# Nanobody variants against SsrA-binding protein

The binder covers a patch of β-strands on SsrA-binding protein from unclassified Candidatus Omnitrophota, together with neighbouring loops and helices. This surface mixes nonpolar side chains with basic ones.

Target sequence: MSQNPIATNRKARFNYFISDTFEAGIVLSGTEVKSIREGRVNLQDAYVRILGGEVYVVGMHISPYSHTENILRIDPIQSRKLLLHSQEIGKLAGLISKKGFTCLALSVYFKRGVVKLEIGVGKGKKQHDKRQVLKEKTHQREMKQALKKRPK

Starting nanobody (VHH): QVQLQESGGGLVQAGGSLRVSCAASGRTSSTLDVAWFRQAPGKEREFLAAMFFDGGTIYGDSVRGRFTISRDYAKNSVDLQLDGLRPEDTAVYYCAAILGTRLFIRLDELDYWGQGTQVTVSS

All structures here are computer models, and all effects on binding are predicted from them, not measured. Residues are numbered sequentially along each chain. Each step is compared with the parent sequence, the best design up to that point.

## CDR3 and CDR2 along the strands

Step 1, R102N+F104E, gives a poorer predicted binder. In the parent's CDR3, R102 makes a backbone hydrogen bond with target R49, and F104 rests against target I50, A93 and I96. The variant cannot be placed reliably. A charge in that nonpolar patch is a plausible cost, but the swaps are not tested separately.

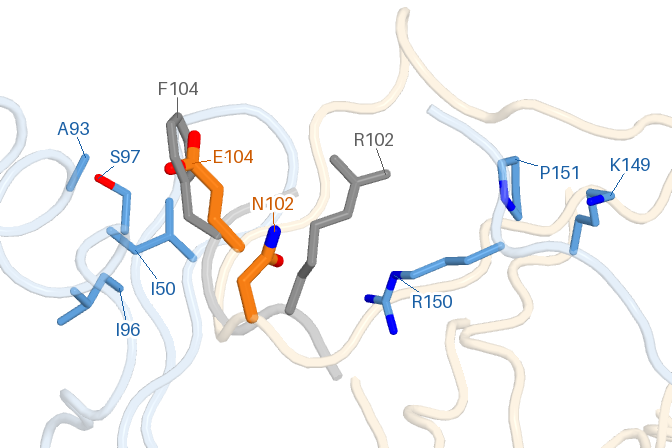
R102N+F104E is shown near target I50, A93 and I96, with old side chains gray, new ones orange and target residues blue. Dashes in these pictures mark polar contacts in a single prediction; the discussion ignores those that don't recur across predictions.

Step 2, L99D in CDR3, is predicted to be harmless but no help. Binder L99 only grazes target E142, and the aspartate finds no lasting partner. The pose shifts and binder I58 leaves target L51. The swap is not kept.

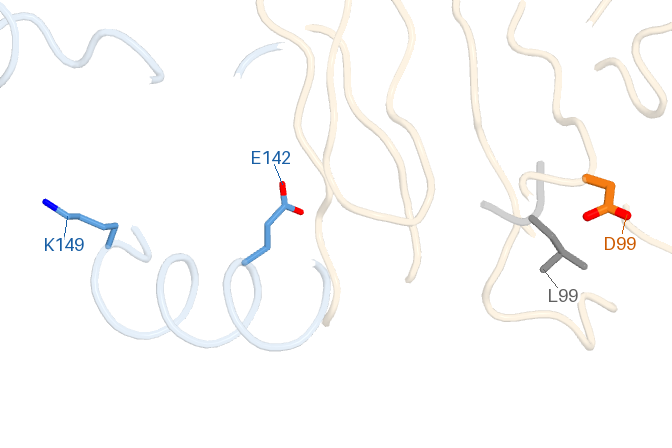
L99D is shown with target E142 and K149.

With T57V+I58W, step 3 is far less likely to bind, by the model. In the parent's CDR2, T57 forms a backbone hydrogen bond with target S79, and I58 lies against target L51 and Y56. No dependable pose emerges for the variant, so crowding by the larger tryptophan is only a conjecture.

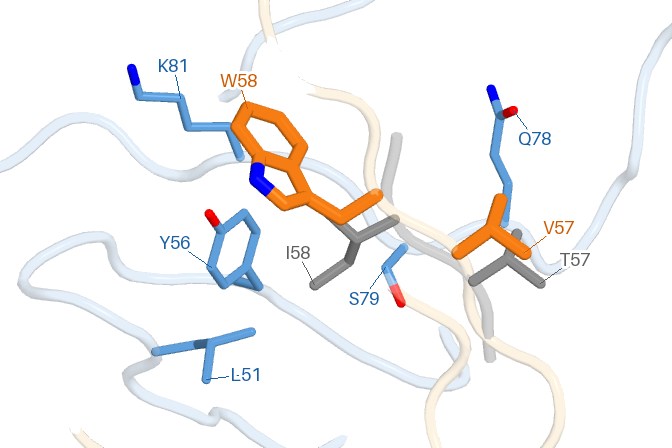
T57V+I58W is shown with target L51, Y56 and S79.

Step 4, D54T+I105M, is predicted to be very harmful. Binder D54 in CDR2 originally hydrogen-bonds to target Y47. In CDR3, I105 pairs its backbone with those of target I50 and G52 and leans on target L51. The variant's position is uncertain, and either swap could be responsible.

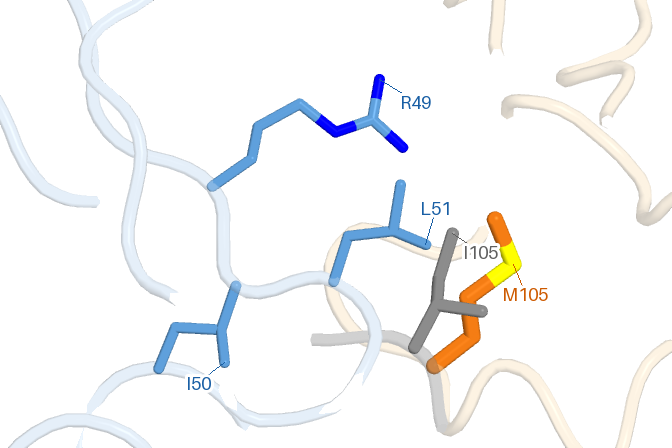
I105M is laid onto the earlier pose beside target R49, I50 and L51.

## The basic helix and the nonpolar patch

Step 5, F53D in CDR2, yields a far better predicted binder. The phenylalanine has no consistent target contact, whereas the aspartate forms a salt bridge with target R131 in a shifted pose. An acid probably suits this basic helix better than an unengaged ring does. F53D enters the parent sequence.

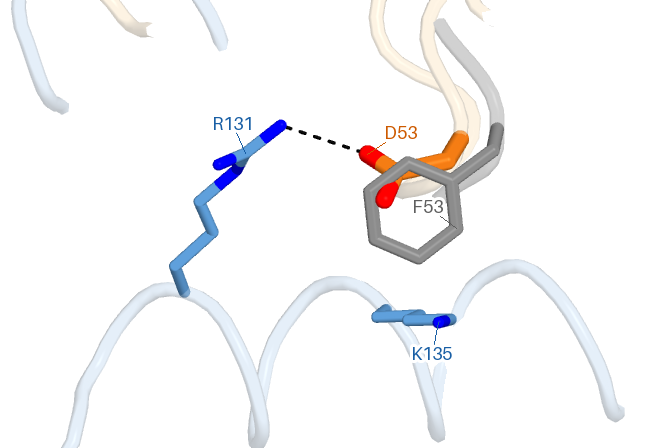
F53D is shown with target R131 and K135, the old binder laid onto the new pose.

In step 6, T101G+F104L is predicted to be helpful, and both CDR3 swaps carry forward. Glycine gives up the threonine's packing and backbone hydrogen bond with target R131, while leucine covers target I50, A93 and I96 as phenylalanine does. These contacts do not explain the gain or assign it to either swap.

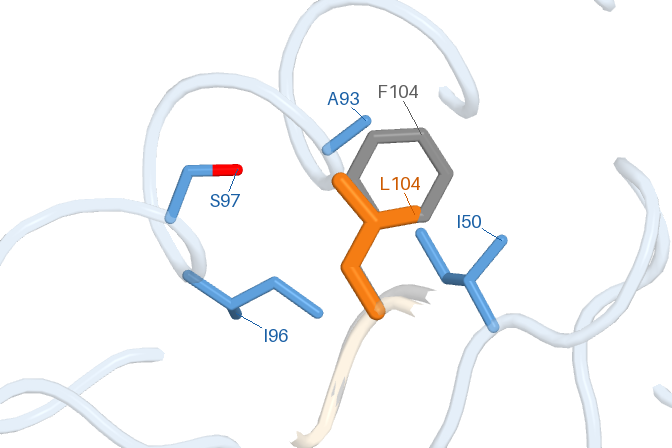
F104L is shown with target I50, A93, I96 and S97.

## The strand edge and its flanks

Step 7, I105M alone, makes binding far less likely, by the model. The binder adopts a different pose, in which methionine touches target R49 and the position's backbone pairing with target I50 and G52 is gone. The β-branched isoleucine may help hold CDR3 in an extended shape. This swap could also account for step 4, although the parent differs.

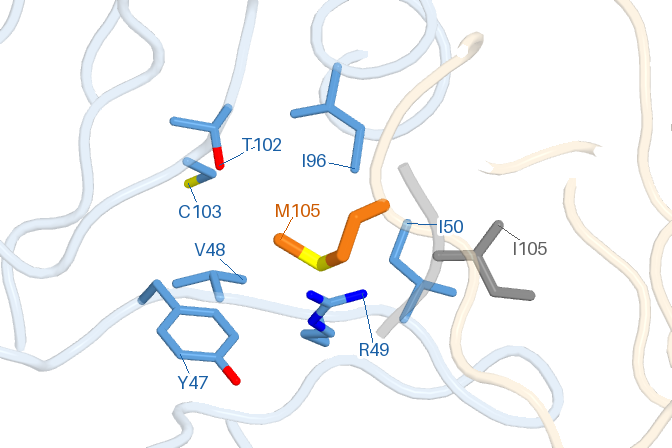
I105M is shown with target Y47, R49 and I50, the old binder laid onto the new pose.

Step 8, T57A+R102E, is a much poorer predicted binder. The backbone hydrogen bonds from these positions to target S79 and R49 disappear. In a different pose, the alanine has no stable partner, and the glutamate touches target L51 and K144 and hydrogen-bonds to target Q140. Charge reversal may contribute, but its effect is not isolated.

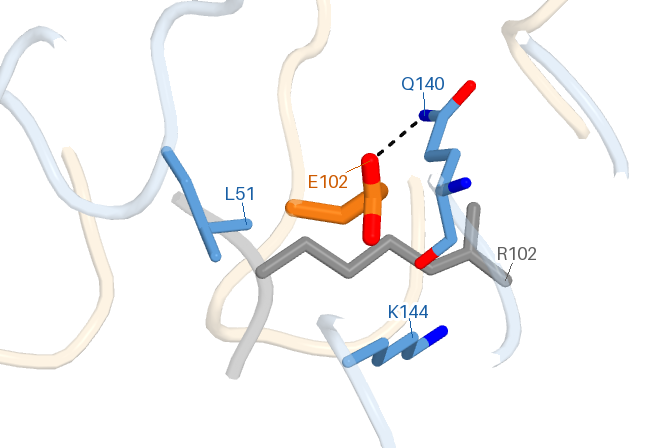
R102E is shown with target L51, Q140 and K144, the old binder laid onto the new pose.

D54Y, in step 9, is predicted to be very harmful. The parent's aspartate hydrogen-bonds to target Y47 and forms a salt bridge with target R49. Tyrosine hydrogen-bonds to both and keeps the contacts with target K135 and T138, while binder L103 gains contact with target I96. The lost charge or the added bulk probably outweighs all of this.

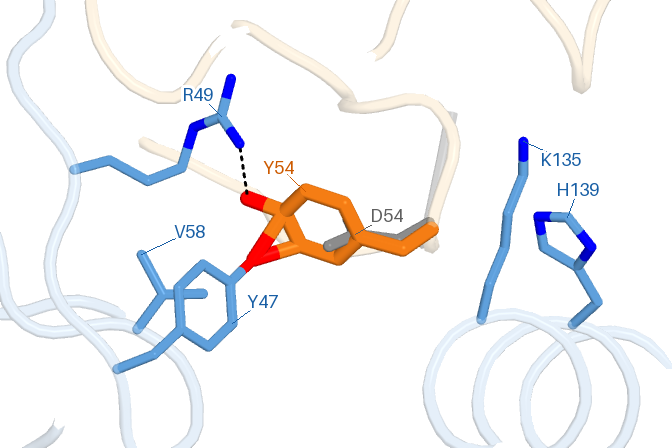
D54Y is shown with target Y47, R49 and K135.

Step 10, L104F+L110F, is more likely to bind, by the model, and becomes the parent sequence. The restored F104 occupies the same patch as the leucine. Further along CDR3, F110 reaches target L51, whereas L110 has no persistent contact, and binder L103 gains packing against target I96. Fuller nonpolar coverage may explain the gain, which belongs to the pair.

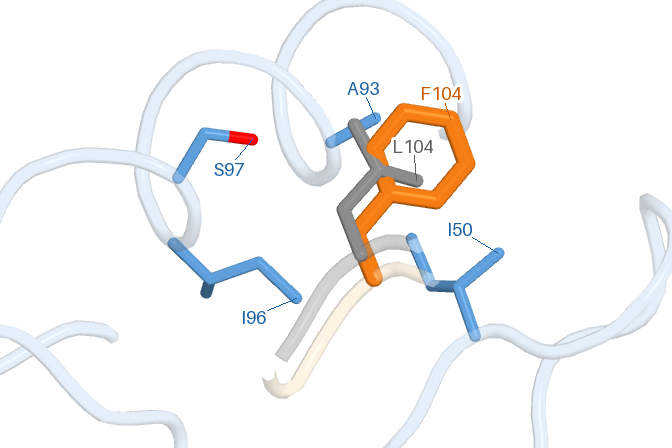
L104F is shown with target I50, A93, I96 and S97.

A far poorer predicted binder results from I105V+F110I in step 11. Valine preserves the backbone pairing and the contact with target L51, but binder I110 no longer reaches that residue. Binder I58 and L107 also lose it, and binder D54 loses its salt bridge with target R49. The smaller side chains may together loosen the cluster around target L51.

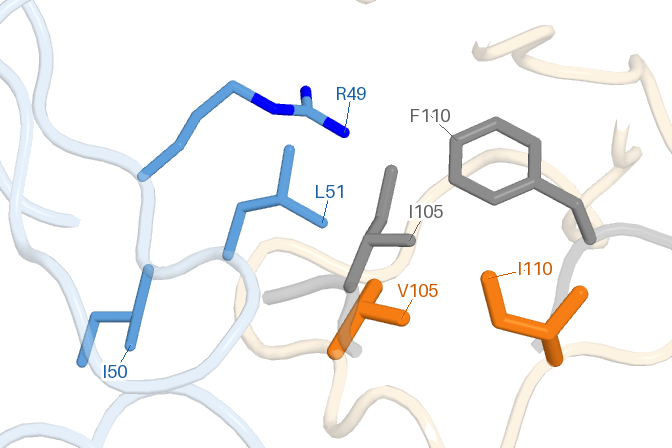
I105V+F110I is shown with target R49, I50 and L51.

## CDR1 at the rim

Step 12, T28R+S30N, is about as likely to bind as its parent, by the model. Neither original residue engages the target steadily. In a shifted pose, the arginine merely brushes target A146 and the asparagine target E142. Neither swap is retained.

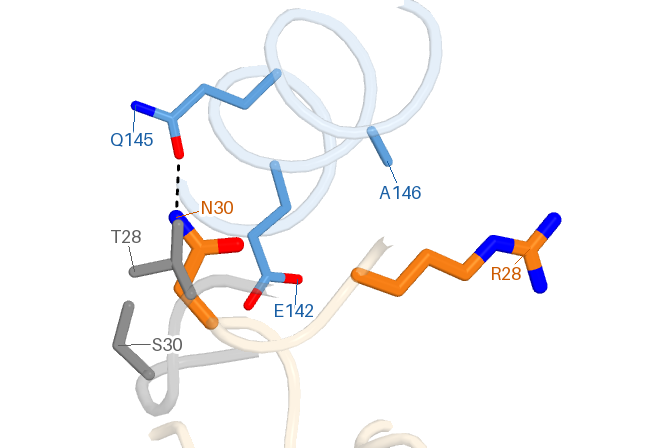
T28R+S30N is shown with target E142, Q145 and A146, the old binder laid onto the new pose.

Step 13, T28Y, is predicted to be neutral and is not adopted. Like threonine, tyrosine finds no regular partner, suggesting that this position lies outside the working interface. The salt bridge from binder D54 to target R49 lapses without evident cost, so that bridge alone may not explain step 9.

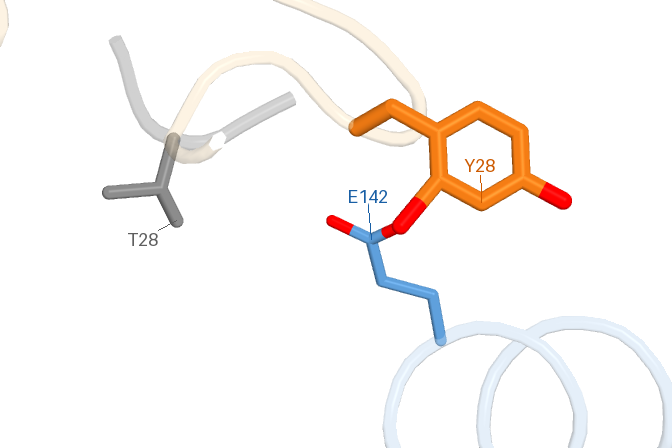
T28Y is shown with target E142, the old binder laid onto the new pose.

## Around target Y47, R49 and I96

In step 14, L103F is predicted to be harmless, with no gain, so the parent keeps leucine. Either residue nestles among target Y47, R49, I96, T102 and R131 and pairs its backbone with target I50. The site appears to have room for a ring, although binder D33 loses its salt bridge with target R49.

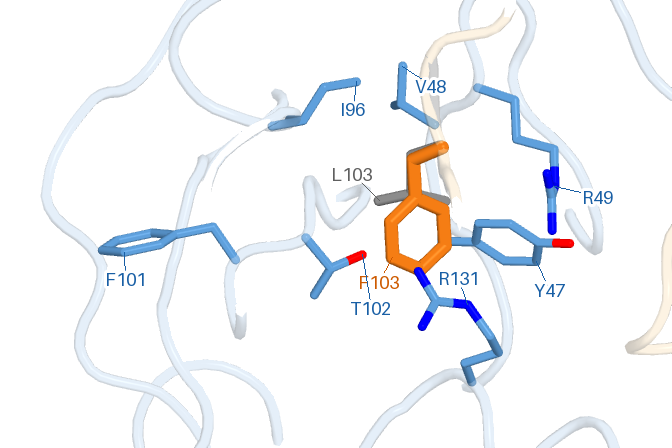
L103F is shown with target Y47, R49, I96, T102 and R131.

Step 15, D54I+R102Y, is a poorer predicted binder. Tyrosine keeps the backbone hydrogen bond with target R49, but isoleucine trades the aspartate's polar contacts for packing against target Y47. As the pose shifts, binder G55 and I58 gain contacts with target Y47 and R49, respectively, and binder R64 loses its hydrogen bond to target S79. Removing the aspartate is a plausible cause, in line with step 9.

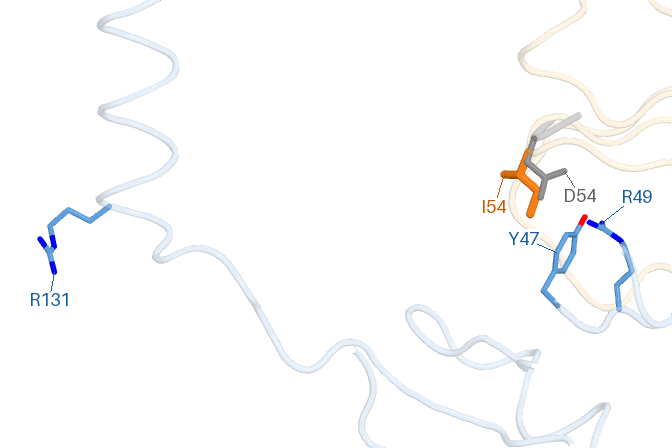
D54I is shown with target Y47, R49 and R131.

L103I+F104W, in step 16, is predicted to be very harmful. Isoleucine retains the backbone pairing but loses target Y47, while tryptophan contacts target S97 in place of I96. Both remain hydrophobic, which suggests a mismatch of shape at one position or both.

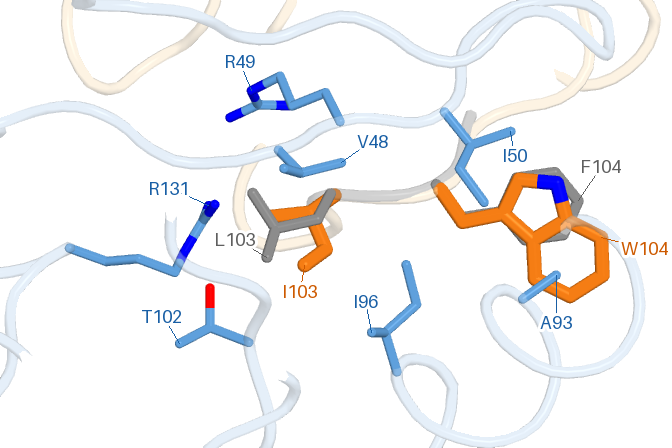
L103I+F104W is shown with target R49, I50, A93 and I96.

## The whole interface

The best design comes from step 10 and carries F53D+T101G+L110F relative to the start. It is a far better predicted binder than the starting nanobody, and its interface is modelled with confidence.

Final sequence: QVQLQESGGGLVQAGGSLRVSCAASGRTSSTLDVAWFRQAPGKEREFLAAMFDDGGTIYGDSVRGRFTISRDYAKNSVDLQLDGLRPEDTAVYYCAAILGGRLFIRLDEFDYWGQGTQVTVSS

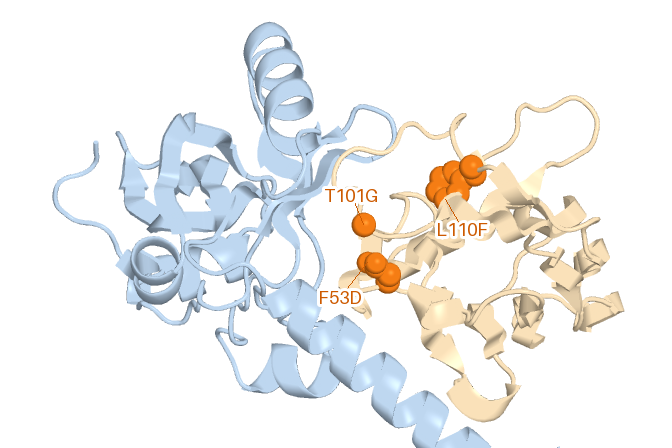
The final complex is shown with the target pale blue, the binder pale orange and the side chains that differ from the start as orange spheres.

The predictions favor a CDR3 that pairs its backbone with target I50 and G52 and surrounds them with well-fitted nonpolar side chains. On the binder, this means leucine or phenylalanine at 103, phenylalanine at 104 (leucine also appears workable) and isoleucine at 105. Binder F47, I58, L107 and F110 complete the cover over target L51.

In CDR2, the predictions favor small acidic residues facing the target's basic ones. Binder D53 pairs with target R131 when introduced and with target K135 in the final model, while binder D54 engages target Y47 and R49. Binder positions 28, 30 and 99 tolerate the swaps tried but gain nothing from them.

The clearest swaps to avoid are I105M and D54Y, each predicted to be very harmful alone. Glutamate or tryptophan at binder position 104, smaller residues at 105 and 110 together, and replacements of binder T57, I58 or R102 are also disfavored, though only on the evidence of paired swaps.